The target was an HTH merR-type domain-containing protein from Psychrobacter.

Target sequence: MNIKELTETVGLSRDTIRFYEREGLISSPSRKSNGYRDYDNRIVEQLNMIIMAKELGFTLKEIRELTELLYSNNLTQSQMGEKLLEKTSKLKLRF

Starting antibody Fv, numbered sequentially along each chain: VH: EVQLLESGGGLVQPGGSLRLSCAASGFTISLFSMSWVRQAPGKGLEWVSTISQAFGLMYDAESVKGRFTISRDNSKNTLYLQMNSLRAEDTAVYYCAKGIVRMSGGRIRYYMDPWGQGTLVTVSS VL: QSALTQPRSVSGSPGQSVTISCTGTRSDIGEDASISWYQQHPGKAPKVIIYDNSERASGVPDRFSGSKSGNTASLTISGLQAEDEADYYCSARGLFGSLFGGGTKVTVL

Modelled complex:
């Protein structure tokens, strides 16, 4: 998908997405044959993880540490989710 | 276009089980928060269960906790609700809904758009 | 399960304005909560009309407006039309779940 479709899919601005790319929190997109960036579902998943971690009250530093564990280690998304919940007190998001 | 179609509703006896399906088209279901919301005849909307867009986190309303299980099959692009130990008060139209995320002012906002047409579950002797 | 309190009904004549309140606790609808409003016509699925307290969903006429102050959100329908006759639900939505108000029936006289 292109950058416009990505912003609509994840609900983030272009500047925010590019900031996360510069910070190494998401993978760099591949290029299509026409030279435009081609964002795949893996990048969407990475952005969704950042969004949820921020909602749980994590700082960007903490998010970087967690994503490094996820991307370089064999933790599943489910296993990472359990660790996130263990480290947070009950959040203001009750349900 | 984005569409959601619920199925699997019907008549079931108290204590019985039923599995609802919500077939999604026009988007990849695993990339979005997905919810079940129900509406008893003549009553208001009641949130039932949500599966998150990341980490596979599942949350249930207190009224259904331990009895209902939300899940999805990404290969079929389908959301499920497994309903066990059904009671008369579970009688409702069950909707699935796609979660929409918007970030504004550094805060994350959610709403549900679109909703499916719903499927009727009747729990009666 | 009506943690968010709405009036049961409101009515108005065509062209008038009606306002629906939605009140809850600080934890449910307070300072940081993002409130959405859903419209439901008889026999139809709900449809979002307002999200994030005041933002209109795509295709929603500008006669629909939302606001939130303190622990109360409000939906105002100005220039009331016959097609606005429906049930309206407020909702407080977090990442992990939602609360709905009890619903308000809008009657156009």
């Amino acid at each position: 998908m292109n950058i416009k479709e990505l912003t609509e899919t994840v609900g983030l601005s272009r500047d925010t997405i590019r900031f996360y790319e510069r910070e190494g929190l998401i993978s760099s997109p591949s290029r299509k044959s026409n030279g435009y960036r081609d964002y795949d579902n893996r990048i969407v998943e990475q952005l969704n993880m950042i969004i949820m971690a921020k909602e749980l009250g994590f700082t960007l530093k903490e998010i970087r540490e967690l994503t490094e564990l996820l991307y370089s280690n064999n933790l599943t998304q489910s296993q990472m989710g359990e660790k996130l919940l263990e480290k947070t007190s009950k959040l203001k998001l009750r349900f | 276009e984005v569409q959601l179609l619920e199925s699997g509703g019907g008549l079931v006896q108290p204590g019985g089980s039923l599995r609802l399906s919500c077939a999604a088209s026009g988007f990849t279901i695993s990339l979005f928060s997905m919810s079940w919301v129900r509406q008893a005849p003549g009553k208001g909307l009641e949130w039932v269960s949500t599966i998150s867009q990341a980490f596979g986190l599942m949350y249930d309303a207190e009224s259904v906790k331990g009895r209902f299980t939300i899940s999805r099959d990404n290969s079929k692009n389908t959301l499920y609700l497994q309903m066990n130990s059904l009671r008369a008060e579970d009688t409702a139209v069950y909707y699935c809904a796609k979660g929409i995320v918007r970030m504004s002012g550094g805060r994350i906002r959610y709403y549900m758009d679109p909703w499916g047409q719903g499927t009727l579950v009747t729990v009666s002797s | 399960q009506s943690a968010l309190t709405q009036p049961r009904s409101v009515s108005g004549s065509p062209g008038q304005s009606v306002t629906i309140s939605c009140t809850g606790t600080r934890s449910d609808i307070g300072e940081d909560a993002s409130i959405s409003w859903y419209q439901q016509h008889p026999g139809k699925a709900p449809k979002v009309i307002i999200y994030d307290n005041s933002e209109r969903a795509s295709g929603v006429p500008d006669r629909f407006s939302g606001s939130k102050s303190g622990n109360t959100a409000s939906l105002t329908i100005s220039g009331l039309q016959a097609e606005d006759e429906a049930d309206y639900y407020c909702s407080a939505r977090g990442l992990f779940g939602s609360l709905f108000g009890g619903g308000t029936k809008v009657t156009v006289l």

All structures and changes in binding were predicted by computation, and none was confirmed by measurement.

## Candidate 1

Swapping VH serine 52 to asparagine, alanine 54 to asparagine and methionine 103 to glutamine was predicted to make binding much less tight. Ser52 and Ala54 had rested against target Met52, and Met103 against target Leu12. Amides may have suited these greasy neighbors poorly, but no reliable pose emerged, and the starting sequence remained the working design.

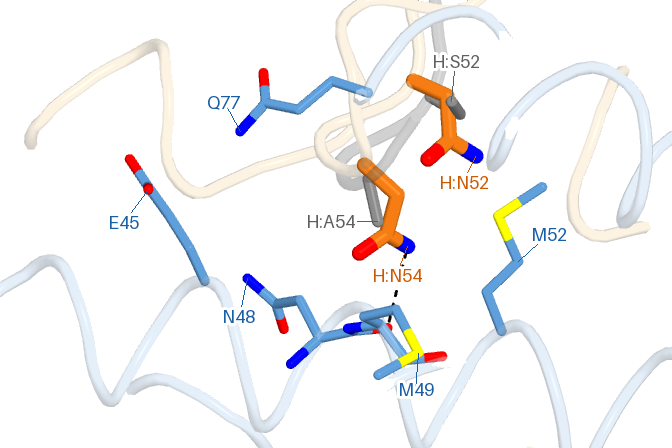
VH alanine 54 and serine 52 to asparagine near target Asn48 and Met52, with old side chains gray, new ones orange and target residues blue. Only one of the repeated predictions is pictured each time, with dashes for its possible hydrogen bonds; only those that persist from model to model count as bonds in the text.

## Candidate 2

With VH leucine 31 to phenylalanine, VH glutamine 53 to valine and VL phenylalanine 96 to leucine, predicted binding went down sharply. Leu31 had lain against target Asn41, Val44 and Glu45, while Gln53 and Phe96 both touched target Met52. The variant could not be placed confidently, leaving the cause unresolved.

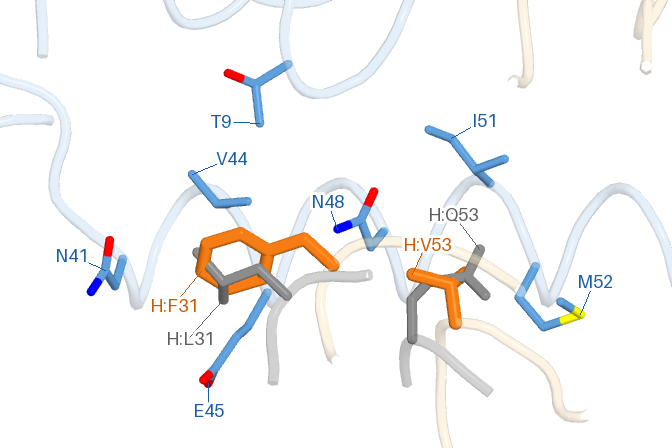
VH leucine 31 to phenylalanine and glutamine 53 to valine near target Val44, Asn48 and Met52.

## Candidate 3

After VH phenylalanine 55 to leucine, VL leucine 95 to isoleucine and VL leucine 99 to glutamine, modelled engagement waned greatly. The VH ring had contacted target Met49, Met52, Met80 and Leu84, a hydrophobic patch that leucine might fill less well. The VL leucines had met target Leu93 and Phe95. Without a dependable pose, no single swap could be blamed.

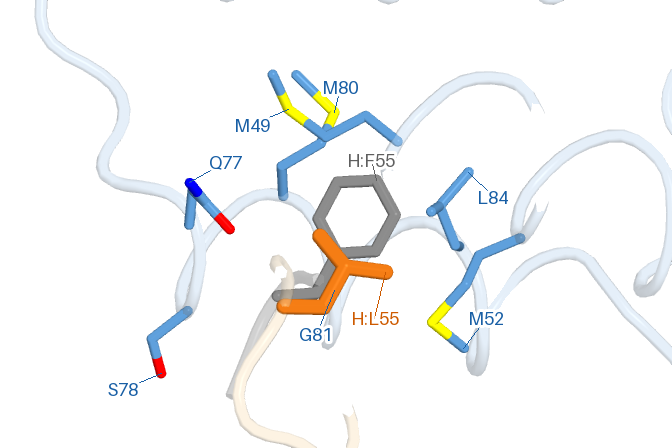
VH phenylalanine 55 to leucine, laid onto the earlier pose, near target Met49, Met80 and Leu84.

## Candidate 4

VL glycine 97 to isoleucine increased the expected affinity, and this became the working design. In CDR-L3, glycine had grazed target Phe95, whereas isoleucine also brushed target Leu93 and Arg94. Such light contacts hardly explained the gain, though a branched side chain may have steadied the loop.

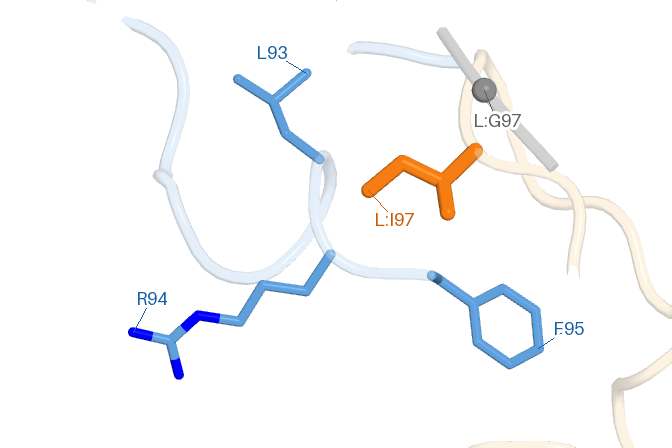
VL glycine 97 to isoleucine near target Leu93, Arg94 and Phe95.

## Candidate 5

With VH glycine 56 to aspartate and VL phenylalanine 96 to leucine, predicted association was favored over the working design, and both were kept. Asp56 hydrogen-bonded to target Ser78, where glycine had made no lasting contact. Leu96 gave up the ring's contacts with target Met52 and Leu93, while VH residues 52 to 54 closed against Met52. Either swap could have been responsible.

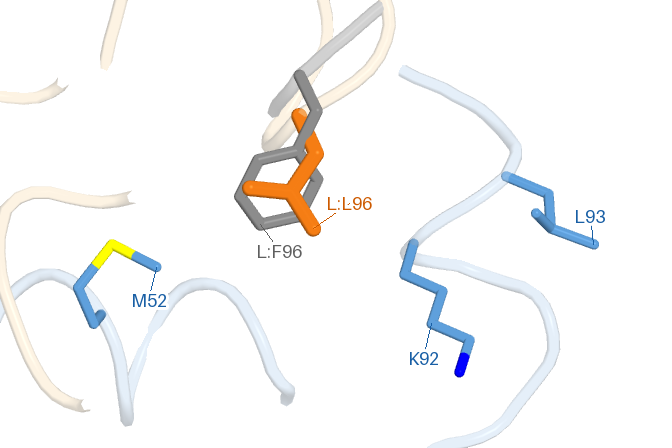
VL phenylalanine 96 to leucine near target Met52 and Leu93.

## Candidate 6

The VH glutamine 53 to valine variant was expected to bind far less tightly and was discarded. Glutamine had reached target Asn48 and Met52, but the shorter valine reached only Asn48. The VL contacts also rearranged. Length and polarity apparently mattered here, and this swap may have contributed to candidate 2's decline.

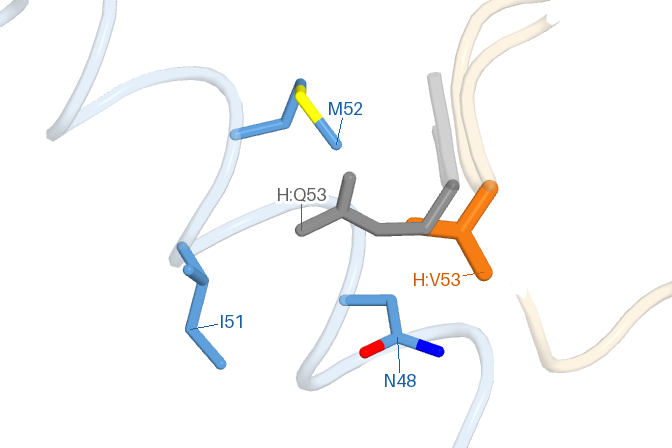
VH glutamine 53 to valine near target Asn48 and Met52.

## Candidate 7

For VH alanine 54 to valine, VL aspartate 28 to valine and VL leucine 99 to isoleucine, computed binding fell steeply. Val54 kept alanine's contacts, and both new VL residues touched target Phe95. However, VH Ser52 and Gln53 lost target Met52, suggesting that extra bulk at position 54 displaced its neighbors. None was retained.

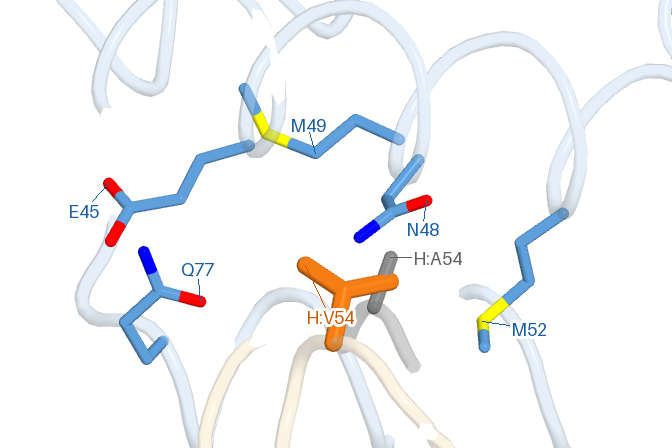
VH alanine 54 to valine near target Asn48, Met49 and Met52.

## Candidate 8

With VH alanine 54 to proline alone, predicted engagement weakened greatly. Alanine had nestled against target Asn48, Met49 and Met52, but the variant had no trustworthy pose. Proline restricts the backbone and removes its amide hydrogen, which may have distorted CDR-H2. Alanine stayed.

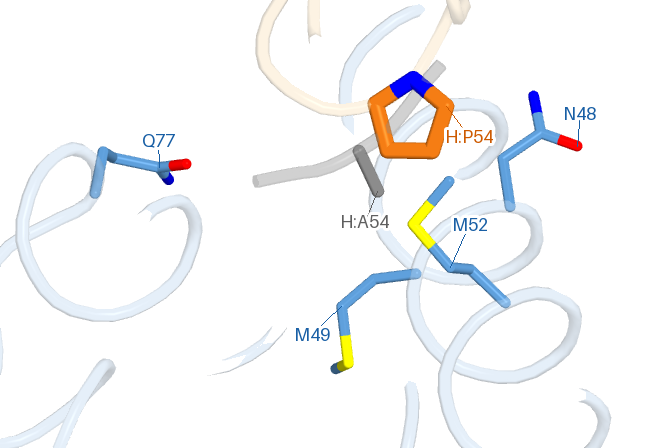
VH alanine 54 to proline near target Asn48, Met49 and Met52.

## Candidate 9

Given VH leucine 57 to isoleucine, VH tyrosine 110 to arginine and VL arginine 93 to methionine, affinity was predicted to increase, and all entered the working design. In CDR-H3, Tyr110 had only skimmed target Glu55, whereas Arg110 formed a salt bridge with it. Ile57 kept target Gly81 and Leu85 but lost Met52 and Leu56, and Met93 made no persistent contact. The charge pair was the likeliest explanation, though it was never tested alone.

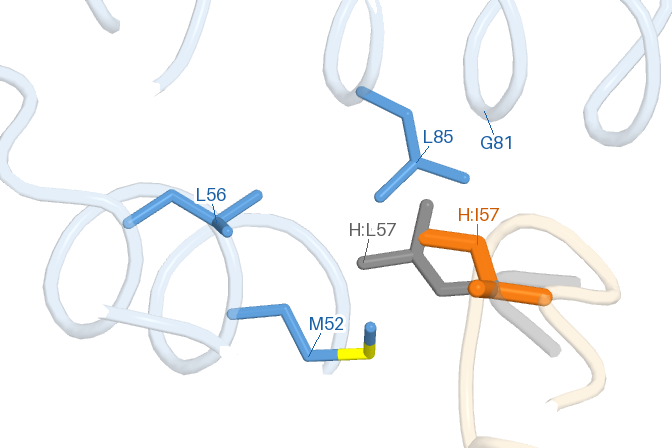
VH leucine 57 to isoleucine near target Met52, Gly81 and Leu85.

## Candidate 10

For the binder carrying VH phenylalanine 32 to methionine, phenylalanine 55 to tyrosine and glycine 106 to glutamine, modelled association was about on par with the working design, which stood. Tyr55 stayed in the hydrophobic patch and reached target Leu70, though it lost Met52. Gln106 gained a hydrogen bond to target Lys54, while Met32 loosened the hold on target Thr9. Gains and losses may have cancelled.

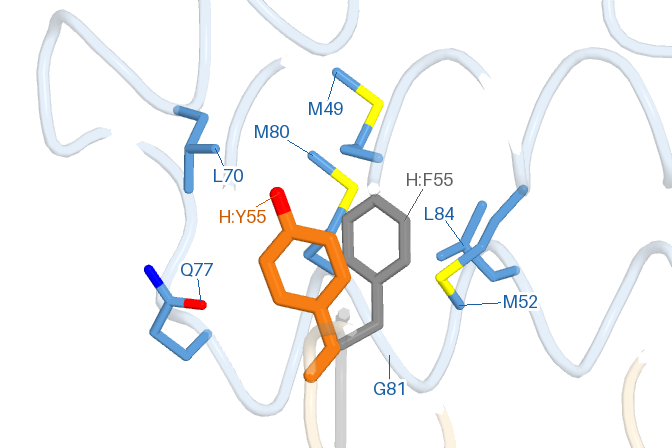
VH phenylalanine 55 to tyrosine near target Met49, Leu70, Met80 and Leu84.

## Candidate 11

The variant with VL serine 27 to arginine, aspartate 28 to methionine and leucine 95 to phenylalanine was predicted to bind about as well as the working design. The new ring met the same target residues as leucine: Met52, Glu55 and Leu56. Arg27 and Met28 merely brushed the target's C-terminal tail. The larger side chains apparently added little and were not kept.

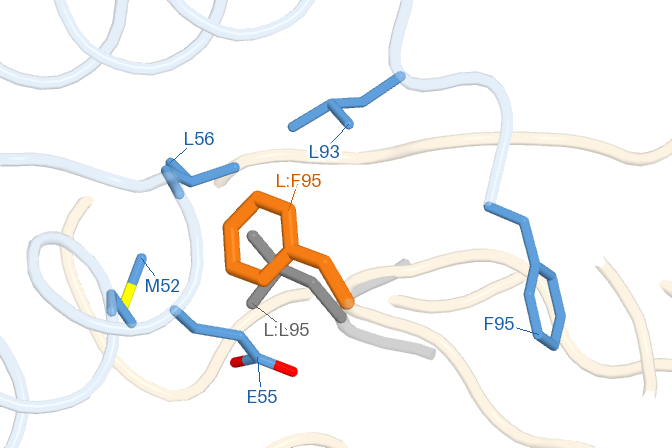
VL leucine 95 to phenylalanine near target Met52, Glu55 and Leu56.

## Candidate 12

When VH alanine 54 to proline was tried in the current background, predicted binding went down. Proline added target Met52 to alanine's contacts, but VH Ser52 and Gln53 both lost it, and Gln53 also left target Asn48. As with valine, the neighbors seemed to pay for the larger residue, and the swap was dropped.

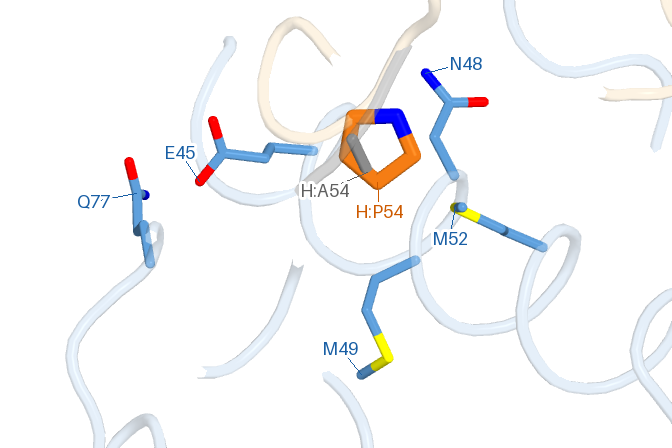
VH alanine 54 to proline near target Asn48, Met49 and Met52.

## Candidate 13

With VH leucine 31 to tyrosine, VH isoleucine 108 to asparagine and VL glycine 94 to asparagine, computed engagement intensified, giving a new working design. Tyr31 in CDR-H1 kept the backbone hydrogen bond to target Asn48, reached Thr9 and hydrogen-bonded to Asn41. Where isoleucine had simply leaned on target Ile51 and Glu55, Asn108 hydrogen-bonded to the former's backbone and to the latter. Unlike glycine, Asn94 contacted target Leu93 and Phe95. Matching polar partners probably helped, although the credit could not be divided.

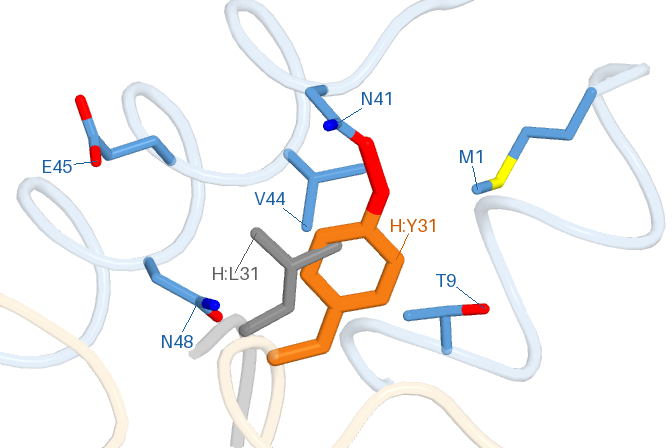
VH leucine 31 to tyrosine near target Thr9, Asn41, Val44 and Asn48.

## Candidate 14

Combining VH alanine 54 to proline, VH asparagine 108 to isoleucine and VL leucine 95 to isoleucine decreased the expected affinity. Ile108 could not make asparagine's hydrogen bonds, and Ile95 lost target Leu56. With Pro54, VH Ser52 and Gln53 again parted from target Met52. Any of these could have contributed, and none was kept.

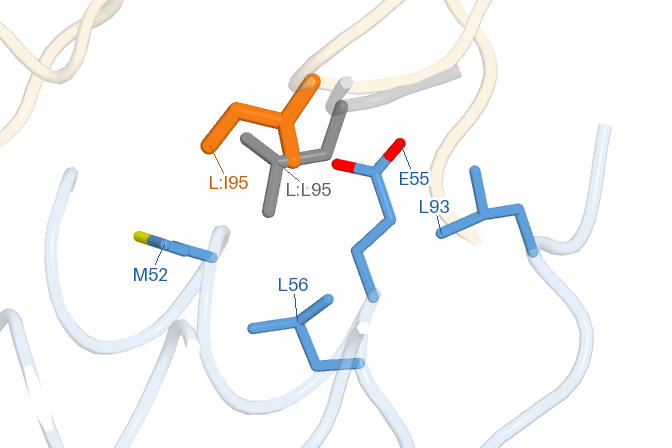
VL leucine 95 to isoleucine near target Met52, Glu55 and Leu56.

## Candidate 15

With VH alanine 54 to proline and serine 104 to aspartate, predicted association was strongly disfavored relative to the working design. Proline touched more of the target than alanine, yet its neighbors once more lost target Met52. Neither residue at 104 made stable contact, but nearby VH Arg102 lost its hydrogen bond to the target Glu8 backbone, hinting at a disturbed CDR-H3. Both swaps were discarded.

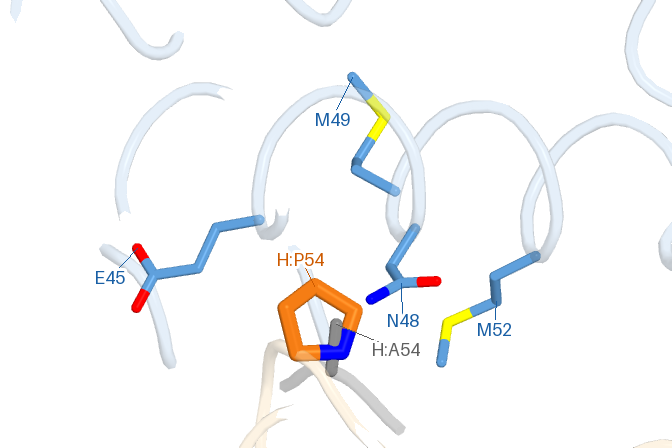
VH alanine 54 to proline near target Glu45, Asn48, Met49 and Met52.

## Candidate 16

The variant with VH phenylalanine 32 to tyrosine and isoleucine 57 to tyrosine was predicted to bind less tightly and was set aside. Tyr32 still rested on target Thr9. Tyr57 traded isoleucine's contacts with target Met52 and Leu84 for Leu85 and a hydrogen bond to the Gly81 backbone. VH Arg107 and VL Ser27 also lost hydrogen bonds to the target's tail, so the bulkier ring may have shifted the fit.

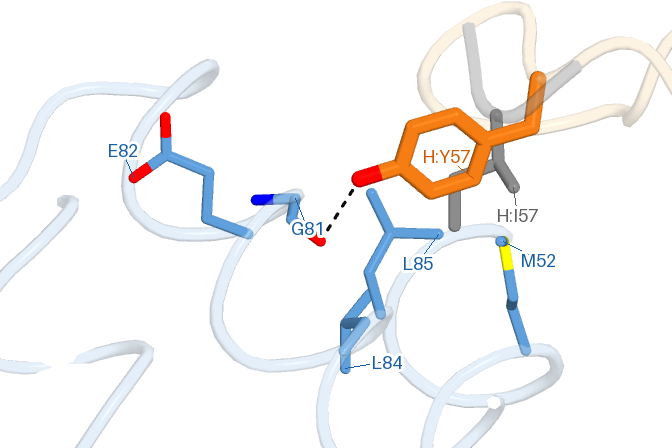
VH isoleucine 57 to tyrosine near target Met52, Gly81, Leu84 and Leu85.

## What the predictions favored

Candidate 13, which also carried the swaps from candidates 4, 5 and 9, was the best design. It had a confidently modelled interface and was predicted to bind far better than the start.

Final sequence: VH: EVQLLESGGGLVQPGGSLRLSCAASGFTISYFSMSWVRQAPGKGLEWVSTISQAFDIMYDAESVKGRFTISRDNSKNTLYLQMNSLRAEDTAVYYCAKGIVRMSGGRNRRYMDPWGQGTLVTVSS VL: QSALTQPRSVSGSPGQSVTISCTGTRSDIGEDASISWYQQHPGKAPKVIIYDNSERASGVPDRFSGSKSGNTASLTISGLQAEDEADYYCSAMNLLISLFGGGTKVTVL

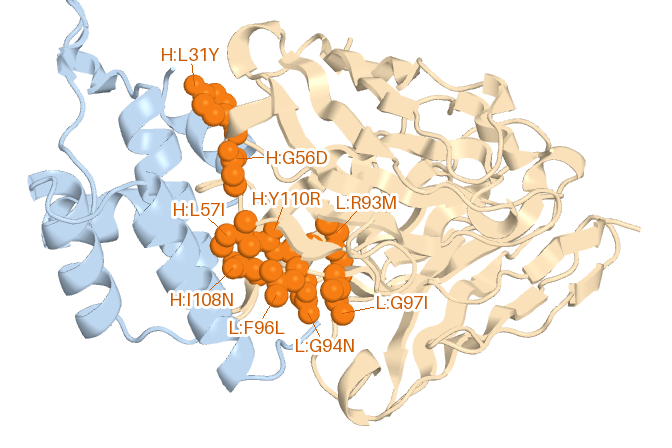
The final complex, with the target pale blue, the binder pale orange and side chains differing from the start as orange spheres.

The predictions favored a CDR-H2 fitted closely around target Asn48 and Met52, with long, polar Gln53, small Ala54 and aliphatic Ile57. An aromatic ring at VH 55 covered target Met49, Leu70, Met80 and Leu84, and VL Leu95 lay against target Met52 and Leu56.

Around this core, the favored designs supplied polar partners: VH Tyr31 for target Asn41, and VH Asn108 and Arg110 for target Glu55. VH Arg102 and Met103 held the target backbone at Glu8 and Gly11, while VL Asn94, Leu96, Ile97 and Leu99 gathered around target Leu93 and Phe95. Most of these preferences were inferred from combined swaps or from contacts alone.

The clearest things to avoid were valine at VH 53 and proline at VH 54. Every replacement of Ala54, alone or in combination, lowered predicted binding, and extra contacts there did not help when neighboring residues lost their hold on target Met52.